The target is a DUF1844 domain-containing protein from Pirellulaceae, possibly a single domain of it: MSEPNNEPELVVDNDWKSQVEKEKTAPAESPDADDPTASLPPASLAMLISTFYSQAMMALGVMANPSTNEKSTDLMMAKHFIDTLEMLQEKTKGNTDDEEDKMFDEVLHLLRMAYVGAKKG

The starting binder is a nanobody, numbered sequentially along its chain rather than by an antibody scheme: EVQLVESGGGLVQAGGSLRLSCVASGIDIYYVFMAWYRQPPGNERDWVATILLDTTDYADSVKGRFTVSRDNAKNTLYLQMNSLEPEDTATYYCWDGLYKIWGQGTLVTVSS

The site spans helical and loop surfaces of the target. One helical stretch presents Ala46, Met47, Ser50, Tyr53 and Met57, and another presents Met103, Glu106 and Leu110. Loops contribute Pro41 on one side and Met63 and Pro66 on another. At the outset, the binder's CDR1 and CDR2 lie against the helices, while its CDR3 and framework reach the loops. All structures and outcomes here are computational, predicted by a model rather than measured in an assay. Each round makes one or more swaps in the binder and compares the result with the current lead.

The first round makes the swap Phe33→Lys in CDR1, and the modelled interface deteriorates sharply. The phenylalanine rests against target Ala46, Met47, Ser50 and Met103, a largely nonpolar patch. With lysine, no reliable pose emerges, so its contacts cannot be read. A charged group is probably ill suited to this surface.

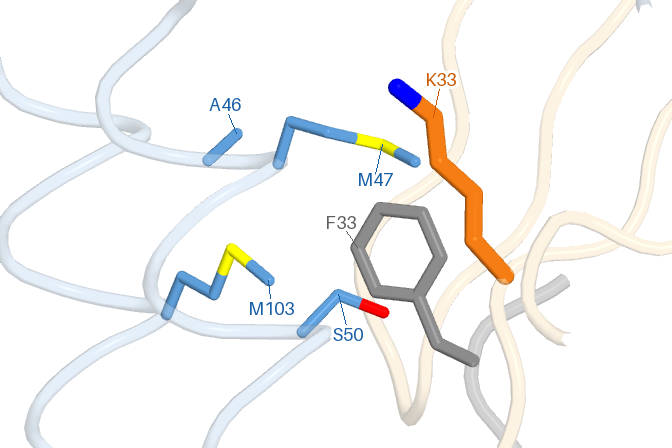
Phe33→Lys beside target Ala46, Met47, Ser50 and Met103, with the old side chain gray, the new one orange and target residues blue. Throughout, dashed lines are the polar contacts of just the one model drawn; the text counts only contacts that most of the models share.

Thr55→Asn, in CDR2, underperforms in silico. Threonine touches target Lys102 and Met103 and makes side-chain and backbone hydrogen bonds to target Glu106. Asparagine keeps Met103 and a bond to Glu106, but gives up the backbone bond and the Lys102 contact. Binder Asp54 also loses its bond to Lys102, suggesting that the whole turn sits less well.

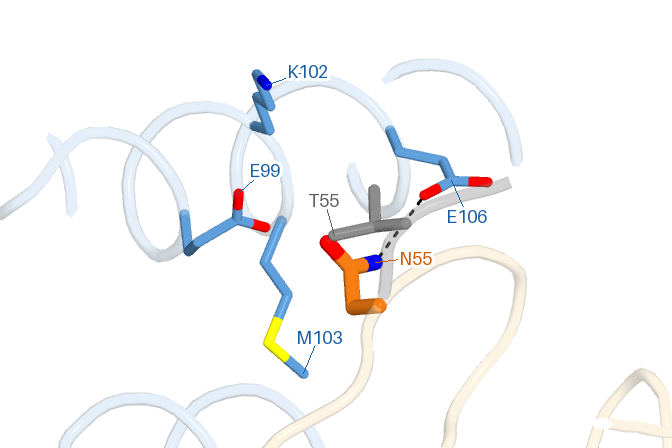
Thr55→Asn with target Lys102, Met103 and Glu106.

Met34→Leu is favored by the calculation and becomes the current lead. Neither side chain of this CDR1 position makes lasting contact with the target, so the contacts offer no explanation. Leucine may support the loop better from within the nanobody.

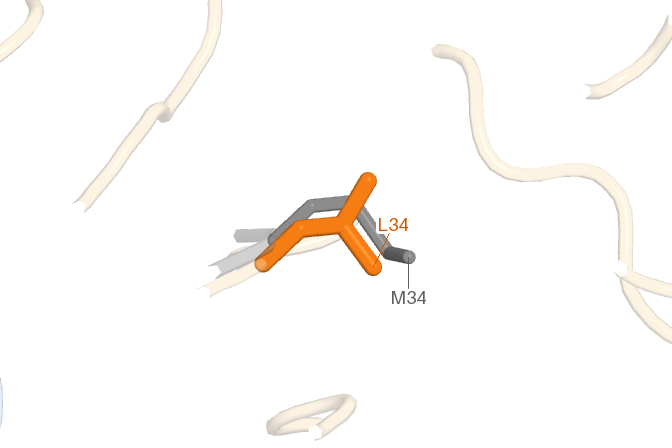
Met34→Leu, with no target residue near enough to be drawn.

With Asp54→Ser in CDR2, the modelled interface deteriorates. The aspartate lies near target Glu106, a like charge. Serine removes that apparent repulsion, retains the backbone bonds to target Lys102 and Glu106, and adds a hydrogen bond to Glu106. These contacts look better and do not account for the result. Aspartate may help shape the turn.

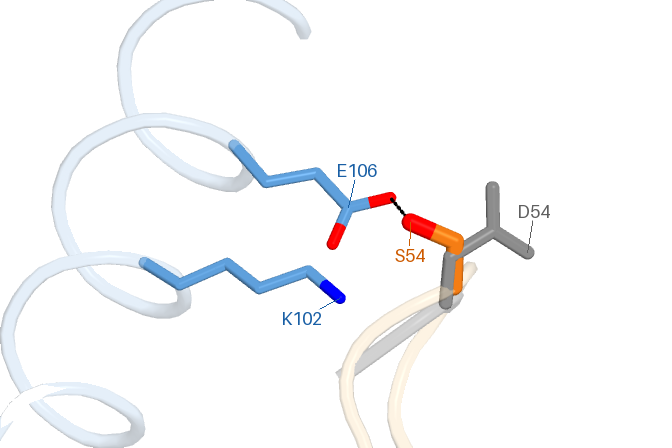
Asp54→Ser with target Lys102 and Glu106.

The next round pairs Val32→Gly in CDR1 with Leu98→His in CDR3, and the variant outperforms the current lead in silico. Valine only grazes target Met63, and glycine has no regular partner. Histidine keeps leucine's contacts with target Met63 and Pro66, reaches Met58, and hydrogen-bonds to target Ser54 and the Ala64 backbone. A ring with polar nitrogens plausibly suits this mixed surface, although the swaps cannot be credited separately. Both are carried forward.

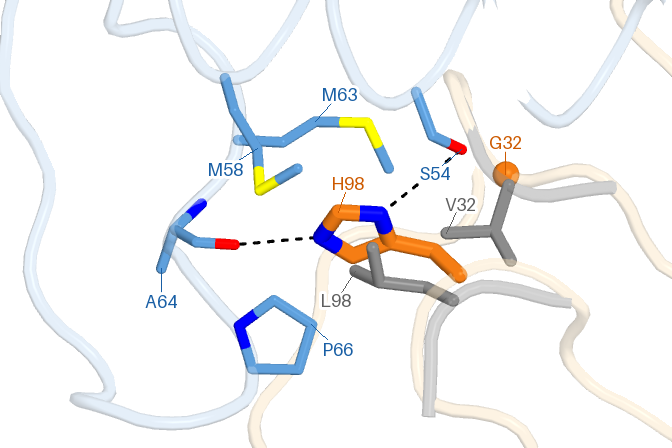
Leu98→His and Val32→Gly with target Ser54, Met58, Met63, Ala64 and Pro66.

Thr55→Tyr leaves the modelled interface about level and is not adopted. Tyrosine gives up the threonine's bonds to target Glu106 and its contact with Lys102, and lies against target Ala46 and Met103. New nonpolar contact may offset the lost bonds, which are evidently not indispensable.

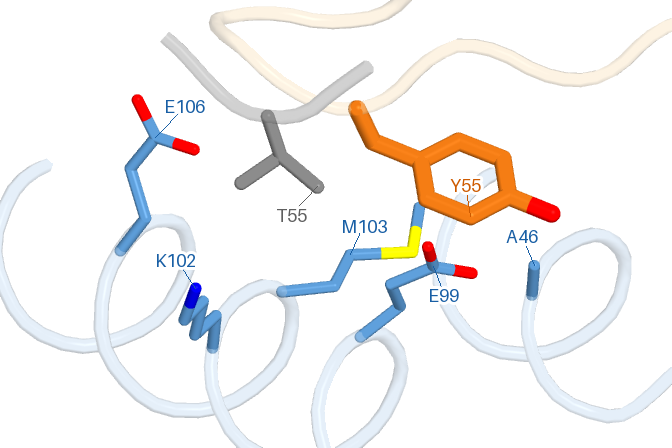
Thr55→Tyr with target Ala46, Lys102, Met103 and Glu106.

Phe33→Lys, now made in the current lead, is disfavored by the calculation. This time there is a pose to inspect. Lysine stays against target Ser50 and hydrogen-bonds to target Ser54, but leaves Ala46 and Met47, which the phenylalanine covers. The polar bond seems a poor exchange for that packing.

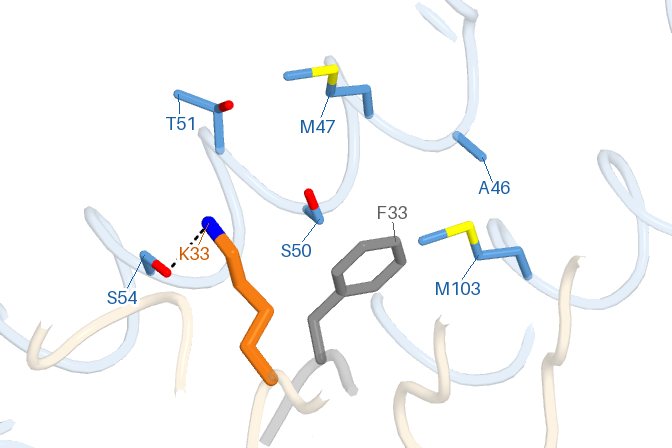
Phe33→Lys with target Ala46, Met47, Ser50 and Ser54.

Combining Thr55→Ser with His98→Leu makes the modelled interface deteriorate greatly. Serine keeps target Met103 and the backbone bond to Glu106, and bonds to the backbone of target Glu99, but loses the other Glu106 bond and the Lys102 contact. Leucine touches target Tyr53, Ser54 and Met63, without histidine's hydrogen bonds or its reach to Met58 and Pro66. The loss is consistent with a role for histidine, though serine may share the responsibility.

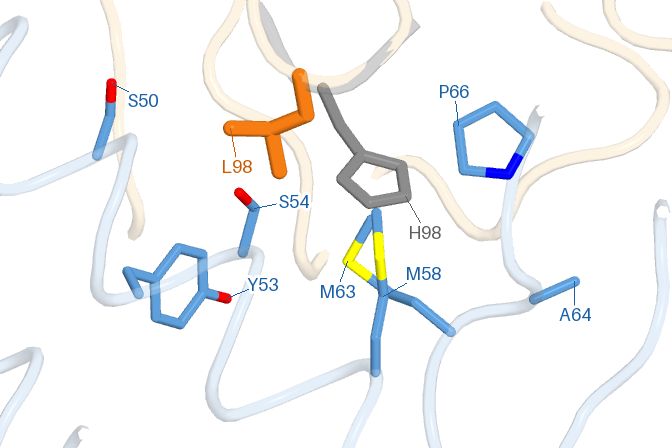
His98→Leu with target Tyr53, Ser54, Met58, Met63, Ala64 and Pro66.

His98→Trp, made alone, underperforms in silico. The larger ring retains histidine's packing partners and the bond to the target's Ala64 backbone, and also touches target Gln55. The hydrogen bond to target Ser54, however, disappears. Leucine lacks it too, so this bond may matter more than extra bulk.

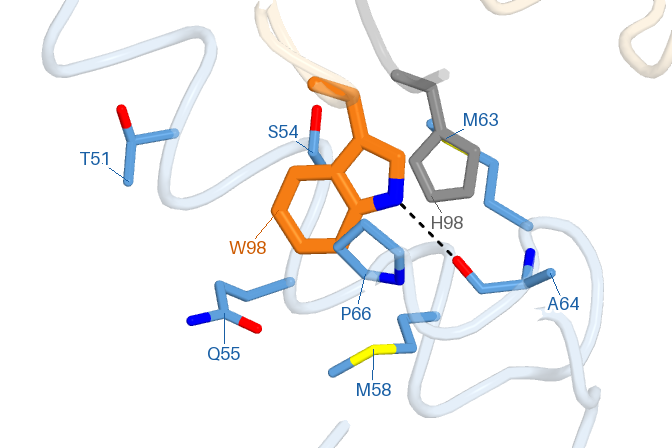
His98→Trp with target Ser54, Gln55, Met58, Met63, Ala64 and Pro66.

Leu53→Ile, in CDR2, is disfavored by the calculation. Leucine lies against target Glu106 and Leu110, and isoleucine keeps both while adding Val107. No lost contact explains the decline. Branching closer to the backbone may fit this turn less comfortably.

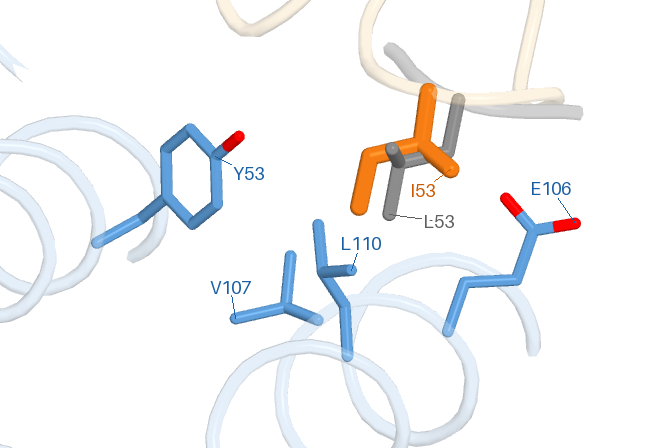
Leu53→Ile with target Glu106, Val107 and Leu110.

With Asp57→Gln in CDR2 and Gly97→Phe in CDR3, the modelled interface improves. Aspartate sits near the target's acidic Asp97 and Glu99, whereas neutral glutamine hydrogen-bonds to target Ser44. Phenylalanine meets target Pro41, where glycine offers no consistent contact. In the framework, binder Trp47 settles against target Pro41 and Pro42 as binder Tyr37 moves from Pro41 to the Ser39 backbone. Charge relief and ring-on-proline packing could each contribute, and both swaps join the current lead.

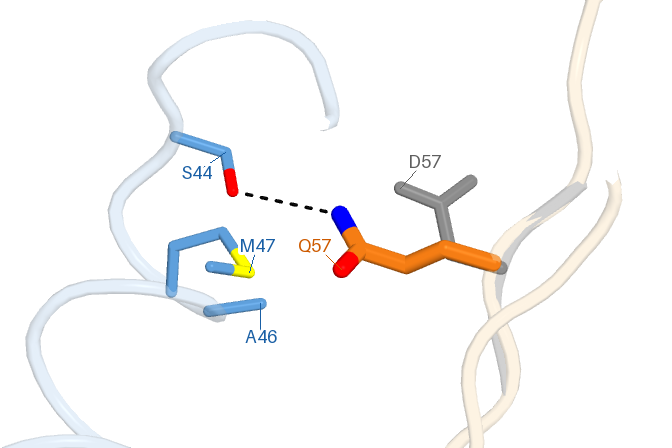
Asp57→Gln with target Ser44, Ala46 and Met47, the old binder laid onto the new pose.

Tyr99→Arg, in CDR3, underperforms by a wide margin in silico. Tyrosine lies against target Ala64 and Pro66 and bonds to the Ala64 backbone. Arginine exchanges all of this for a hydrogen bond to target Asn69. A flat ring probably fits the proline-bearing loop better than a flexible, charged chain.

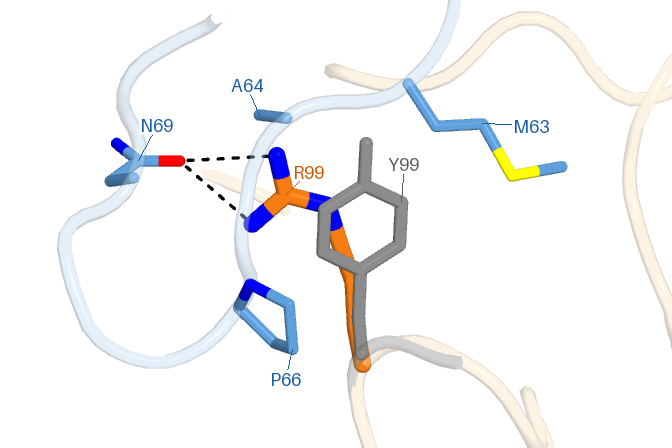
Tyr99→Arg with target Ala64, Pro66 and Asn69.

Asp54→Gly together with Phe97→Leu is disfavored by the calculation. Glycine replaces aspartate's side-chain contact with target Glu106 by backbone bonds to Lys102 and Glu106. Leucine holds on to target Pro41 and adds Met47. The contacts do not single out a cause, but once again removing the like charge at binder position 54 comes with no net benefit.

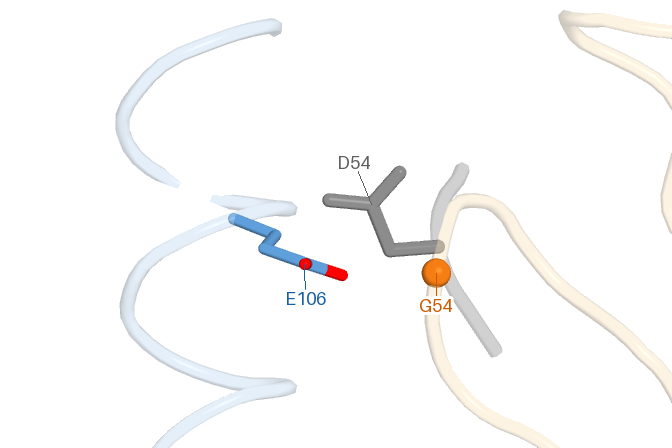
Asp54→Gly with target Glu106.

When Leu53→Lys is combined with Trp95→Tyr in CDR3, the modelled interface deteriorates. Leucine now touches target Glu106, Val107 and Leu110. Lysine keeps only Leu110 and forms no salt bridge with Glu106. Tyrosine loses the tryptophan's contact with target Pro36 and finds no replacement. Either loss of packing could be responsible.

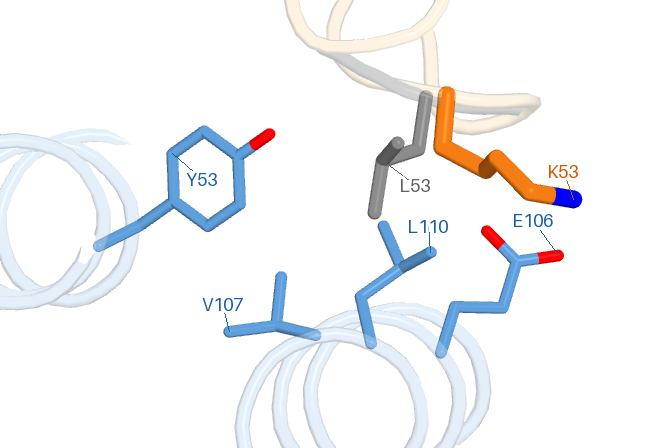
Leu53→Lys with target Glu106, Val107 and Leu110.

Phe33→Trp outperforms the current lead in silico and is carried forward. Tryptophan preserves the contacts with target Met47 and Ser50 and extends along the helix to Thr51 and Ser54. Elsewhere, binder Tyr30 reaches target Leu110, and binder Tyr37 and Arg45 reach target Ala38, although binder Leu52 leaves target Met103. Taken with the lysine results, this suggests that the helix face rewards a broad aromatic surface.

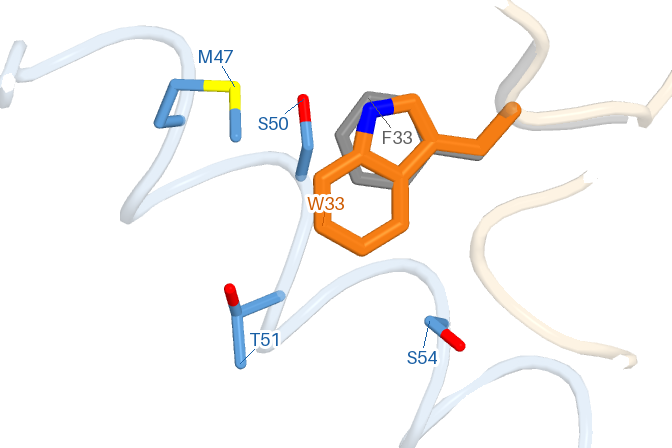
Phe33→Trp with target Met47, Ser50, Thr51 and Ser54.

Tyr31→Phe in CDR1, paired with Leu53→Pro, is strongly disfavored by the calculation. Phenylalanine retains tyrosine's backbone bond to target Tyr53 and its contact with Val62, but loses target Met57 and Leu110. Proline keeps Leu110 while losing target Glu106 and Val107. The pose shifts, drawing binder Trp33 away from target Met47 and Thr51. Proline may distort CDR2, but the missing tyrosine hydroxyl could also matter.

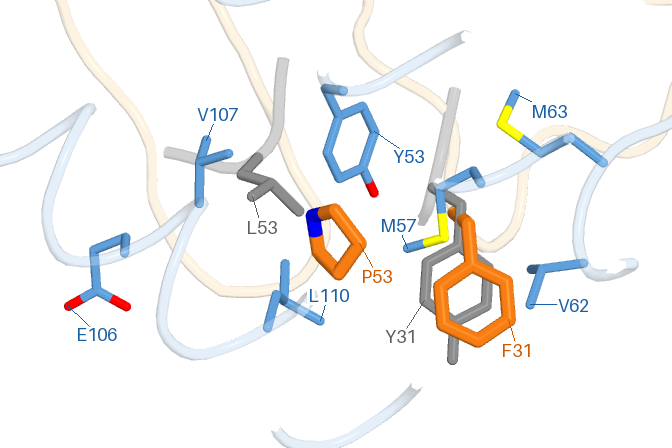
Tyr31→Phe and Leu53→Pro with target Tyr53, Met57, Val62, Glu106, Val107 and Leu110.

Gly32→Met with Phe97→Leu underperforms in silico. Methionine, like glycine, only brushes target Met63, and leucine touches target Pro41 as phenylalanine does. The clearer losses are in the framework, where binder Tyr37 and Arg45 leave target Ala38 and Arg45 loses its backbone pairing with target Ser39. Both variants with leucine at position 97 fare worse, hinting at a preference for the ring, but neither isolates that swap.

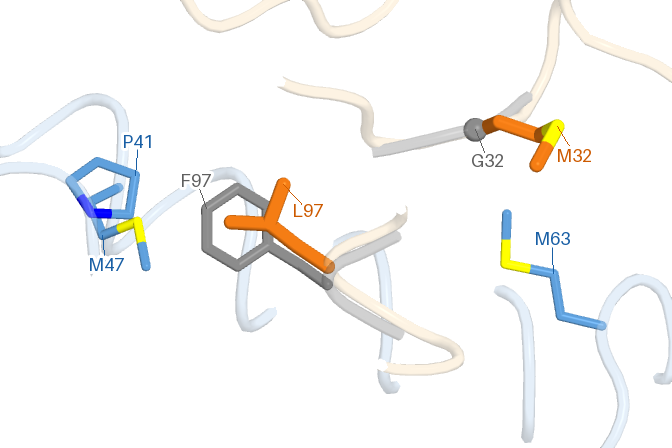
Phe97→Leu and Gly32→Met with target Pro41, Met47 and Met63.

The best design carries Val32→Gly, Phe33→Trp, Met34→Leu, Asp57→Gln, Gly97→Phe and Leu98→His. It far outperforms the starting nanobody in silico, and its interface is predicted with confidence.

Its sequence is: EVQLVESGGGLVQAGGSLRLSCVASGIDIYYGWLAWYRQPPGNERDWVATILLDTTQYADSVKGRFTVSRDNAKNTLYLQMNSLEPEDTATYYCWDFHYKIWGQGTLVTVSS

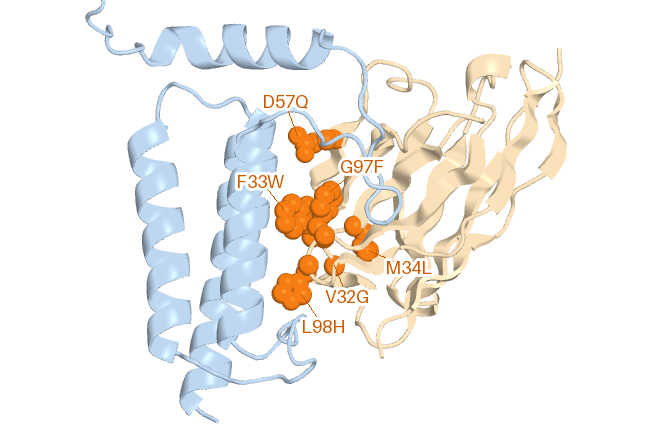
The final complex, with the target pale blue, the binder pale orange and side chains that differ from the start shown as orange spheres.

For this target, the predictions favor aromatic packing supported by well-placed hydrogen bonds. Binder position 33 wants a large ring, with tryptophan the best tried, across target Met47, Ser50, Thr51 and Ser54. In CDR3, histidine at 98 bonds to target Ser54 and Ala64 amid the methionines, and tyrosine at 99 covers target Pro66. Binder Tyr31 and Leu53 cover the nonpolar surface around target Leu110, while framework Tyr37, Arg45 and Trp47 hold the target loop from Ala38 to Pro42.

The calculation also favors leucine at binder position 34. With less certainty, because they arrive in paired swaps, it favors glycine at 32, neutral glutamine at 57 and phenylalanine at 97. Position 55 accepts threonine or tyrosine against target Met103, and aspartate remains the preferred residue at 54 despite the nearby target Glu106. The predictions argue against positive charge at binder positions 33 and 99, extra bulk at 98, asparagine at 55 and even a conservative replacement of Leu53. An added contact or hydrogen bond does not by itself ensure a better modelled interface.